The binder covers a helical surface of ribosomal protein uL29 from Nitrobacter hamburgensis, a face crowded with arginines and lysines and interrupted by a small patch of phenylalanines.

Target sequence: MAAMKTSDIRAMSPDQMDDAVANLKKERFNLRFQRATGQLENTSRMREARRDIARIKTIAAQKRDAKK

Starting antibody Fv: VH: QVQLVQSGAEVKKPGASVKVSCKASGYNVNGYGIHWVRQAPGQGLEWMGTITPFIGDANYAQKFQGRVSMTRDTSTSTVYMELSSLRYEDTAVYYCARLRDDDGYYGGDSDDDETDYWGQGTLVTVSS VL: QSVLTQPASVSGSPGQSITISCTGTSSDIELKALISWYQQHPGKAPKLMIYELSKRASGVSSRFSGSKSGNTASLTISGLQAEDEADYYCFSRTVDDTIVFGGGTKLTVL

Structures and outcomes here are computed, so every statement about binding is a prediction from a modeled interface. Numbering is sequential along each chain. Binder residues are labeled heavy or light, and unlabeled residues belong to the target. Each variant is built on and compared with the incumbent, the best design so far, which is initially the starting Fv.

Heavy D57E + heavy Y105N + light K55E is predicted to be severely damaging. In the incumbent, heavy D57 pairs with R35, heavy Y105 packs against F29, and light K55 lies beside the similarly charged R64. The variant cannot be placed reliably, so lost aromatic packing is only a possible cause.

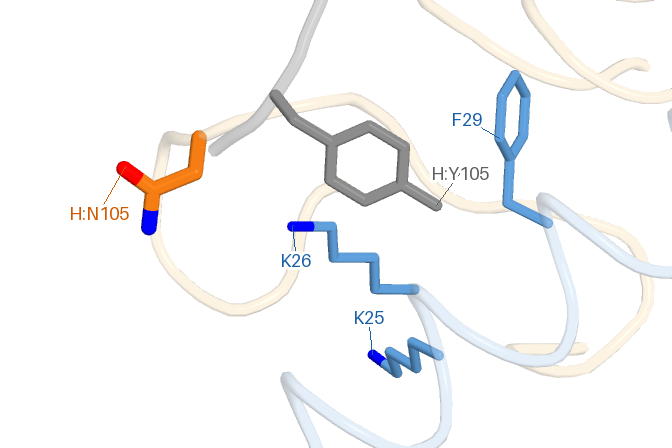
Heavy Y105N is overlaid on the earlier pose near K25, K26 and F29, with the old side chain gray, the new one orange and target residues blue. Throughout, dashed lines are the polar contacts of just the one model drawn; some don't hold up in repeat predictions, and the text doesn't count them.

Light K32Q + light L34S is expected to reduce affinity sharply. Light K32 has no stable contact, whereas light L34 rests on K57 in CDR-L1. No dependable pose emerges, but a small, polar serine plausibly gives up leucine's grip on the lysine's hydrocarbon stem.

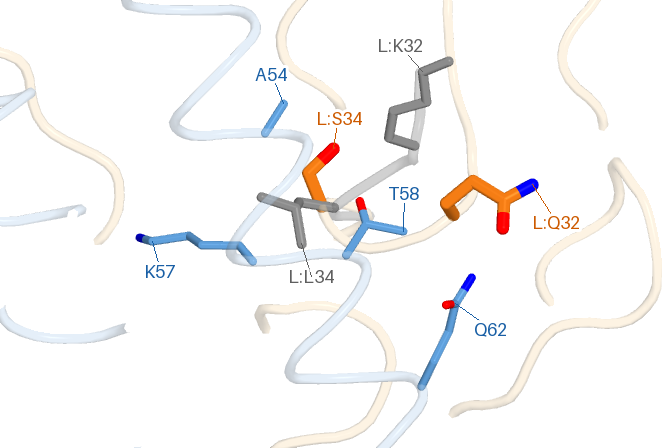
Light K32Q + light L34S is overlaid on the earlier pose beside A54, K57 and T58.

With light E52Y + light D97Q, affinity is expected to fall. The original acids form salt bridges, light E52 with K57 and light D97 with R28. The new binding mode is uncertain, though neither neutral replacement can supply that charge pairing.

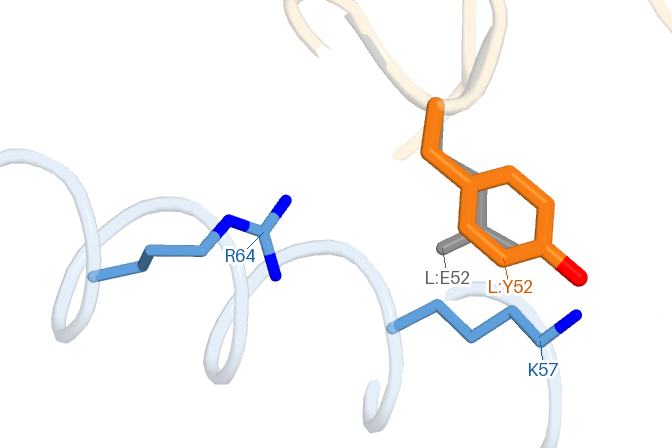
Light E52Y is overlaid on the earlier pose near K57 and R64.

Light D96W + light D97Y is predicted to be highly damaging. These CDR-L3 aspartates pair with R47 and R28, respectively. Aromatic rings can stack against arginine, but the model finds no convincing arrangement, suggesting that bulk substitutes poorly for charge here.

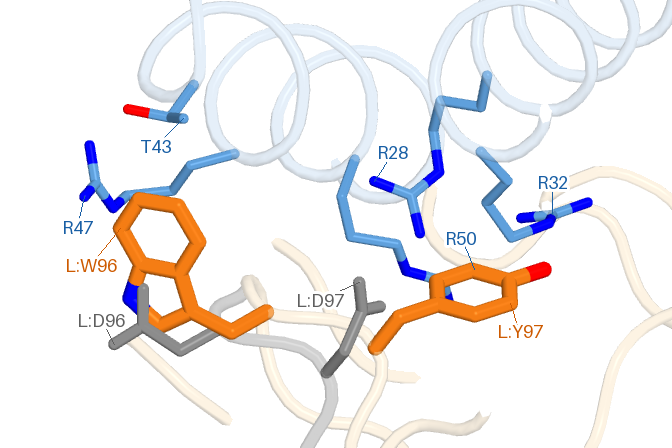
Light D96W + light D97Y is overlaid on the earlier pose near R28, R47 and R50.

A large drop in affinity is expected from heavy Y105W + light L34K + light R93Y. The mutations alter side chains resting on F29, K57 and R50, respectively. The lysine could repel K57, but without a trustworthy pose the blame cannot be assigned.

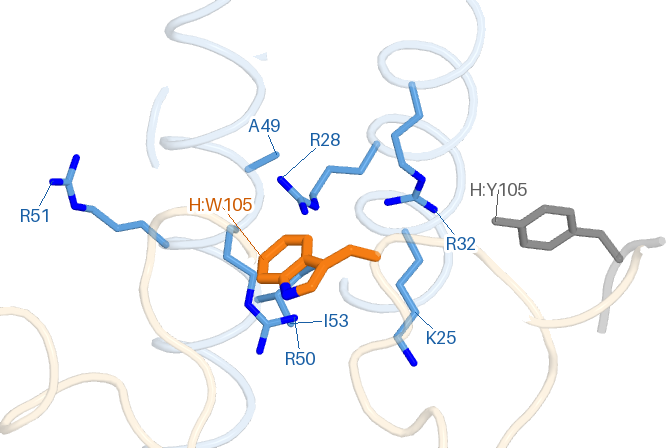
Heavy Y105W is overlaid on the earlier pose near K25, R28, R32 and R50.

Heavy A58W + heavy D111Q is predicted to be damaging. Heavy 58 makes no lasting contact in either form. In CDR-H3, heavy D111 bridges to R28, R32 and R50, while glutamine merely packs against R28, R50 and I53. The binder shifts, and light D96 and light D97 lose their salt bridges. New ones from heavy D103 and heavy D109 apparently fail to compensate.

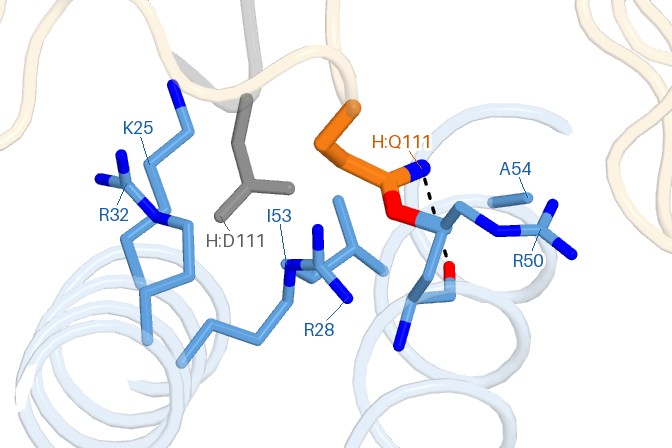
Heavy D111Q is shown with R28, R32, R50 and I53.

Heavy Y105V + light R93K + light D97Y is expected to reduce affinity greatly. It removes the ring against F29 and the acid facing R28, while keeping a positive charge near R50. Either loss could matter, but the complex is too uncertain to tell.

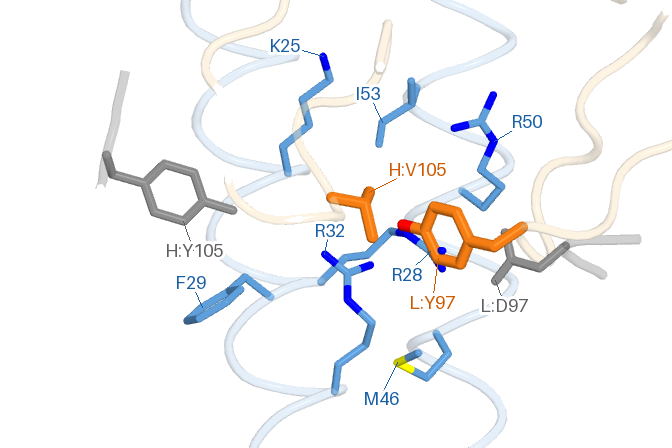
Heavy Y105V + light D97Y is overlaid on the earlier pose near R28, F29 and R32.

For heavy G107R + light L53G + light D96Y, the prediction is reduced affinity. Heavy G107 only grazes F29, light L53 brushes A61, and light D96 pairs with R47. The pose is unresolved, though adding a cation and removing an acid probably suits this basic surface poorly.

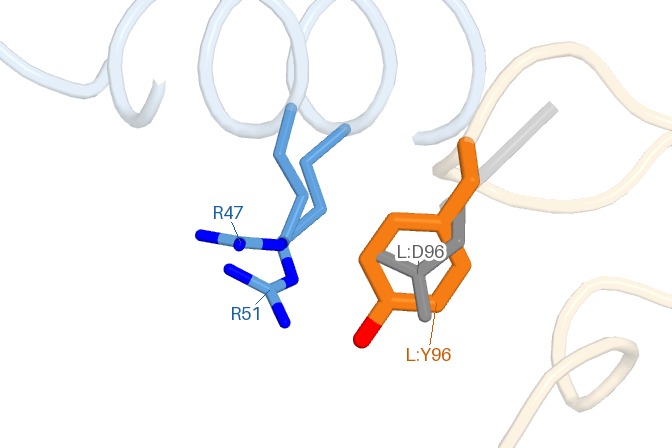
Light D96Y is overlaid on the earlier pose beside R47 and R51.

Heavy T52Y + light K32F is expected to enhance affinity, and both mutations enter the incumbent. In CDR-H2, heavy T52 hardly reaches F29 and R32, whereas tyrosine packs against R32, as suits a flat ring beside an arginine. Light 32 has no steady contact before or after, although losing its positive charge may help. The two contributions cannot be separated.

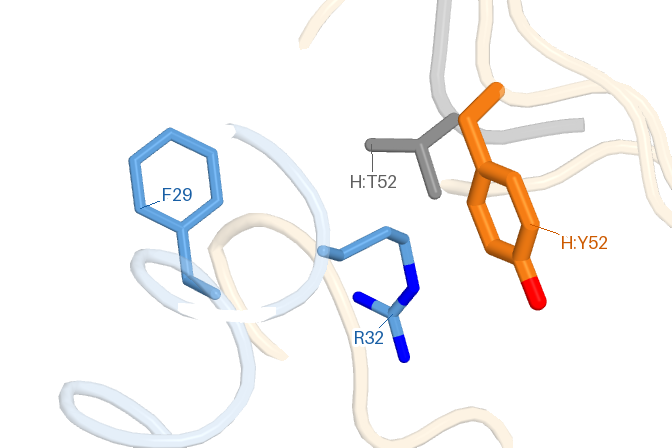
Heavy T52Y is shown beside F29 and R32.

Light K55R + light R93D + light V95D is predicted to be advantageous, and all three are carried forward. Light R93 sits against the like-charged R50; aspartate keeps that packing and adds a salt bridge and a backbone hydrogen bond. Light V95 only packs among R47, R50 and R51, while its replacement forms salt bridges with R50 and R51. Light R55 remains against R64, much like the lysine.

Elsewhere, light L31 and light T94 gain backbone hydrogen bonds with R50, and heavy D103 pairs with R32. Light D96 releases R47, and light S54 loses its hydrogen bond to D65. Better charge matching in CDR-L3 is the likeliest explanation, although no mutation is tested alone.

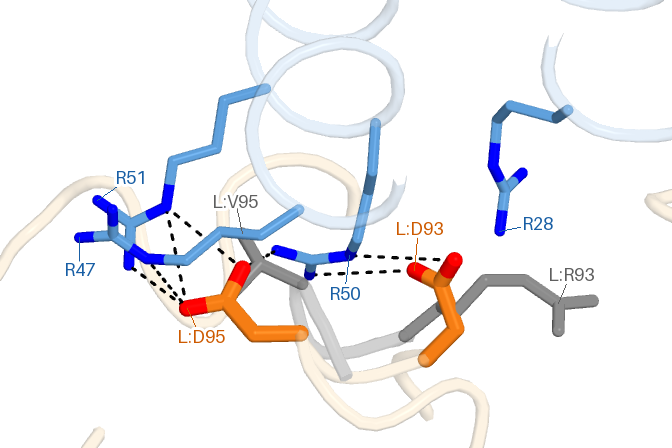
Light R93D + light V95D is shown among R28, R47, R50 and R51.

Heavy N30F + light A33L is expected to reduce affinity. Heavy 30 stays out of steady contact. Light A33 skims R50, A54 and T58, but leucine skims only R50. Salt bridges from light E30 to R51 and light D97 to R32 disappear, perhaps because the added bulk disturbs the fit.

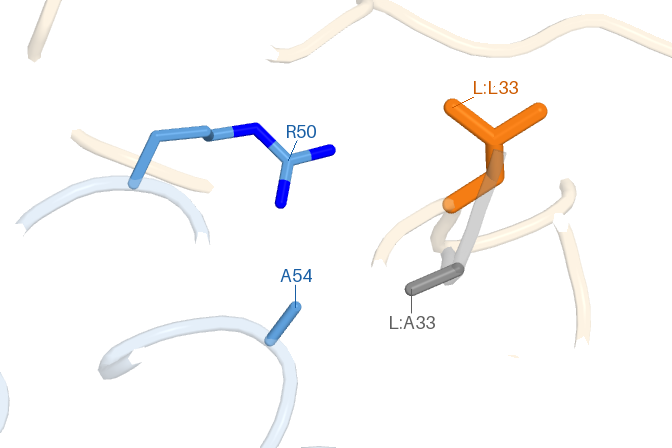
Light A33L is shown near R50 and A54.

Heavy G33A + heavy F54K + light T94Q is predicted to be damaging. Heavy 33 remains uninvolved, and heavy 54, without a stable contact in this incumbent, now packs on F29. However, light 94 loses its backbone hydrogen bond with R50, and light E30 lets go of R51 and R55. New contacts from light F32 to R50 and R51 seem insufficient repayment.

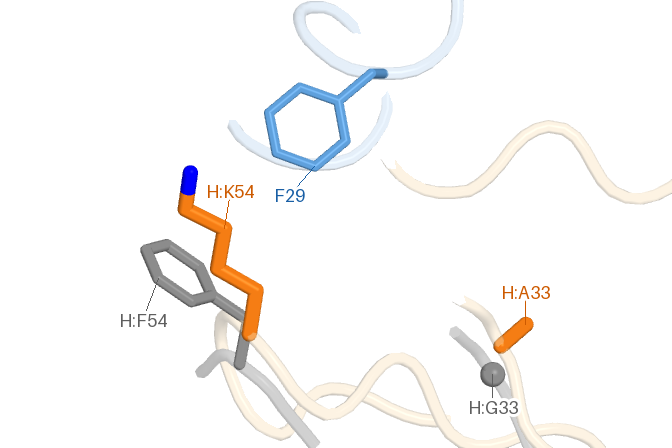
Heavy G33A + heavy F54K is shown with F29.

Weaker binding is predicted for heavy R100I + heavy G108L + light T94Q. Neither heavy position engages the target before or after. The pose moves, and despite fresh packing on R51 and R55, the light 94 hydrogen bond and the light E30 salt bridges again vanish, which may explain the decline.

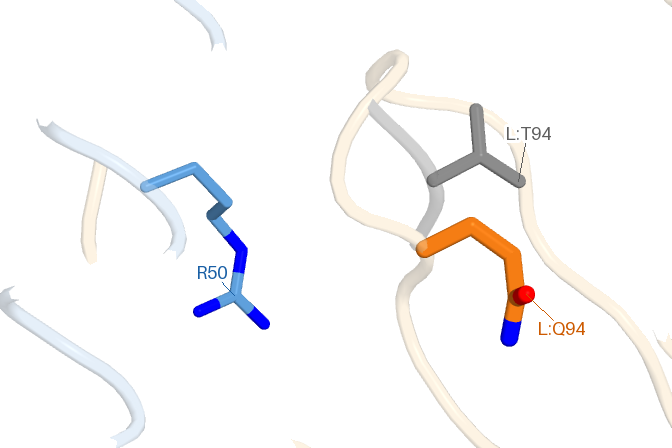
Light T94Q is shown beside R50.

Heavy G104Y + light T94Q is expected to lower affinity. Tyrosine turns a glancing contact with F29 into real packing, yet the same light 94 and light E30 interactions are lost. Their recurrence with different partner mutations implicates light T94Q, without isolating it.

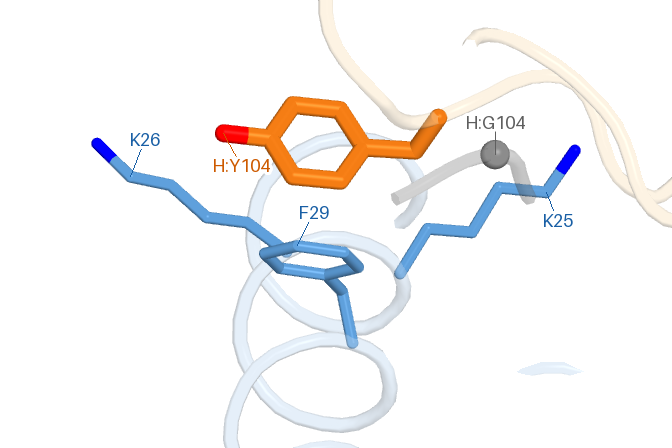
Heavy G104Y is shown near K25, K26 and F29, with the old binder laid onto the new pose.

Heavy F54K + heavy D111G + light A33L is predicted to be damaging. Neither heavy position holds the target in the incumbent or the variant, and the leucine only brushes R50. The contacts do not explain the result, although the binder does become more positive.

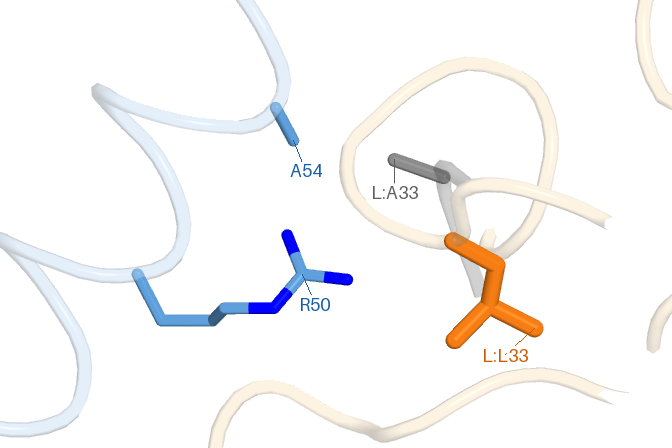
Light A33L is drawn with R50 and A54.

A loss of affinity is expected with heavy Y52F + heavy Y106N + light L31F. Phenylalanine at heavy 52 preserves the packing on R32, while heavy 106 loses a faint touch on F29. Light 31 gives up its backbone hydrogen bond with R50, light D93 stops packing on R50, and light D97 releases R32. Disruption around the light chain therefore looks the likelier cause.

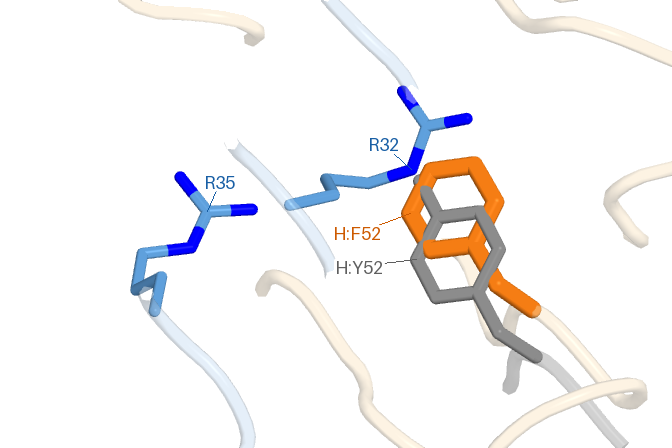
Heavy Y52F is shown beside R32 and R35.

Heavy D103V + light E52A is predicted to be strongly damaging. Heavy D103 pairs with R28 and R32, and light E52 with K57. Nonpolar replacements cannot make these salt bridges, which plausibly explains why no credible pose is found.

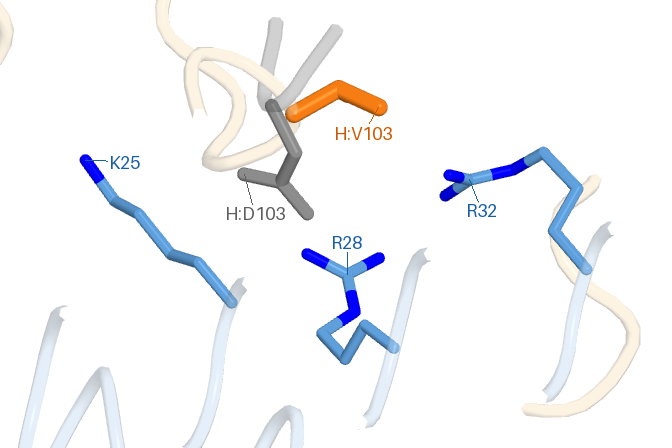
Heavy D103V is overlaid on the earlier pose near K25, R28 and R32.

Heavy Y52I + light D28L + light L31Y is expected to reduce affinity substantially. Isoleucine still packs on R32 and also reaches F29. But light 28 loses its salt bridge to R51, and R50 loses hydrogen bonds with light 31 and light T94, along with its pairing to light D95. Heavy-chain gains at R32 and R35 apparently cannot offset this.

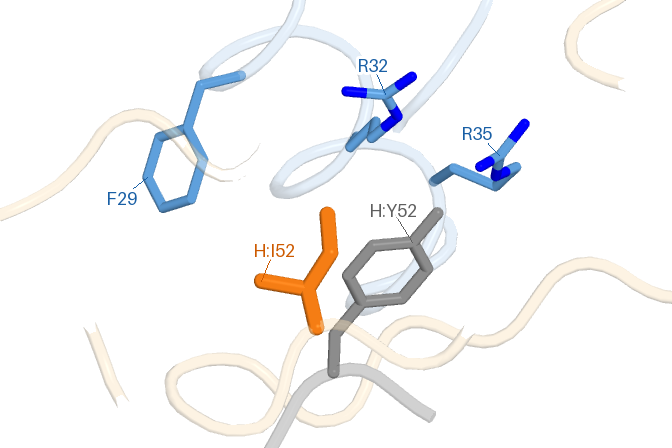
Heavy Y52I is shown with F29, R32 and R35.

The best design overall carries heavy T52Y + light K32F + light K55R + light R93D + light V95D. It has a confidently modeled interface and is predicted to bind far better than the starting Fv.

Final sequence: VH: QVQLVQSGAEVKKPGASVKVSCKASGYNVNGYGIHWVRQAPGQGLEWMGTIYPFIGDANYAQKFQGRVSMTRDTSTSTVYMELSSLRYEDTAVYYCARLRDDDGYYGGDSDDDETDYWGQGTLVTVSS VL: QSVLTQPASVSGSPGQSITISCTGTSSDIELFALISWYQQHPGKAPKLMIYELSRRASGVSSRFSGSKSGNTASLTISGLQAEDEADYYCFSDTDDDTIVFGGGTKLTVL

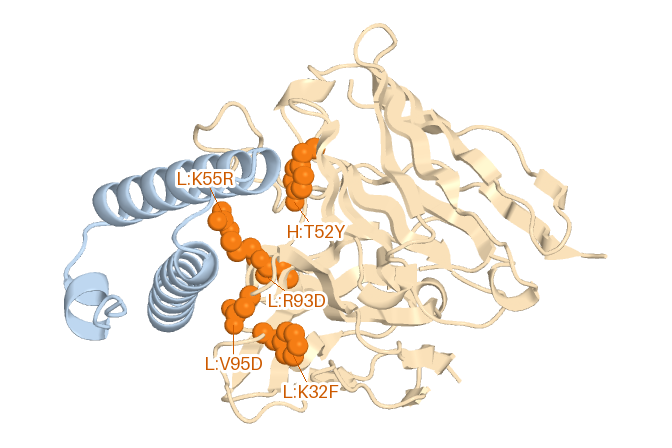
The whole final complex is shown with the target pale blue, the binder pale orange and side chains that differ from the start as orange spheres.

Against this target, the predictions favor acids placed to meet its arginines and lysines. Aspartates at light 93 and light 95 engage R50 and R51, supported by light D28 at R51 and light E30 at R51 and R55. Heavy D103 and light D97 hold R28 and R32, with light D97 also reaching R35, while light E52 pairs with K57. Keeping light L31 and light T94 preserves the modeled backbone hydrogen bonds with R50.

Around these charges, the predictions favor selective packing: a tyrosine at heavy 52 against R32, heavy I55 on F33, and leucines at light 34 and light 53 along A54, K57 and T58. They argue against replacing paired acids with neutral residues, keeping a cation beside R50, enlarging light 31, light 33 or light 94, or gaining contact with F29 at the expense of the R50 and R51 network. Because the mutations come in groups, these broad patterns are better supported than any single substitution.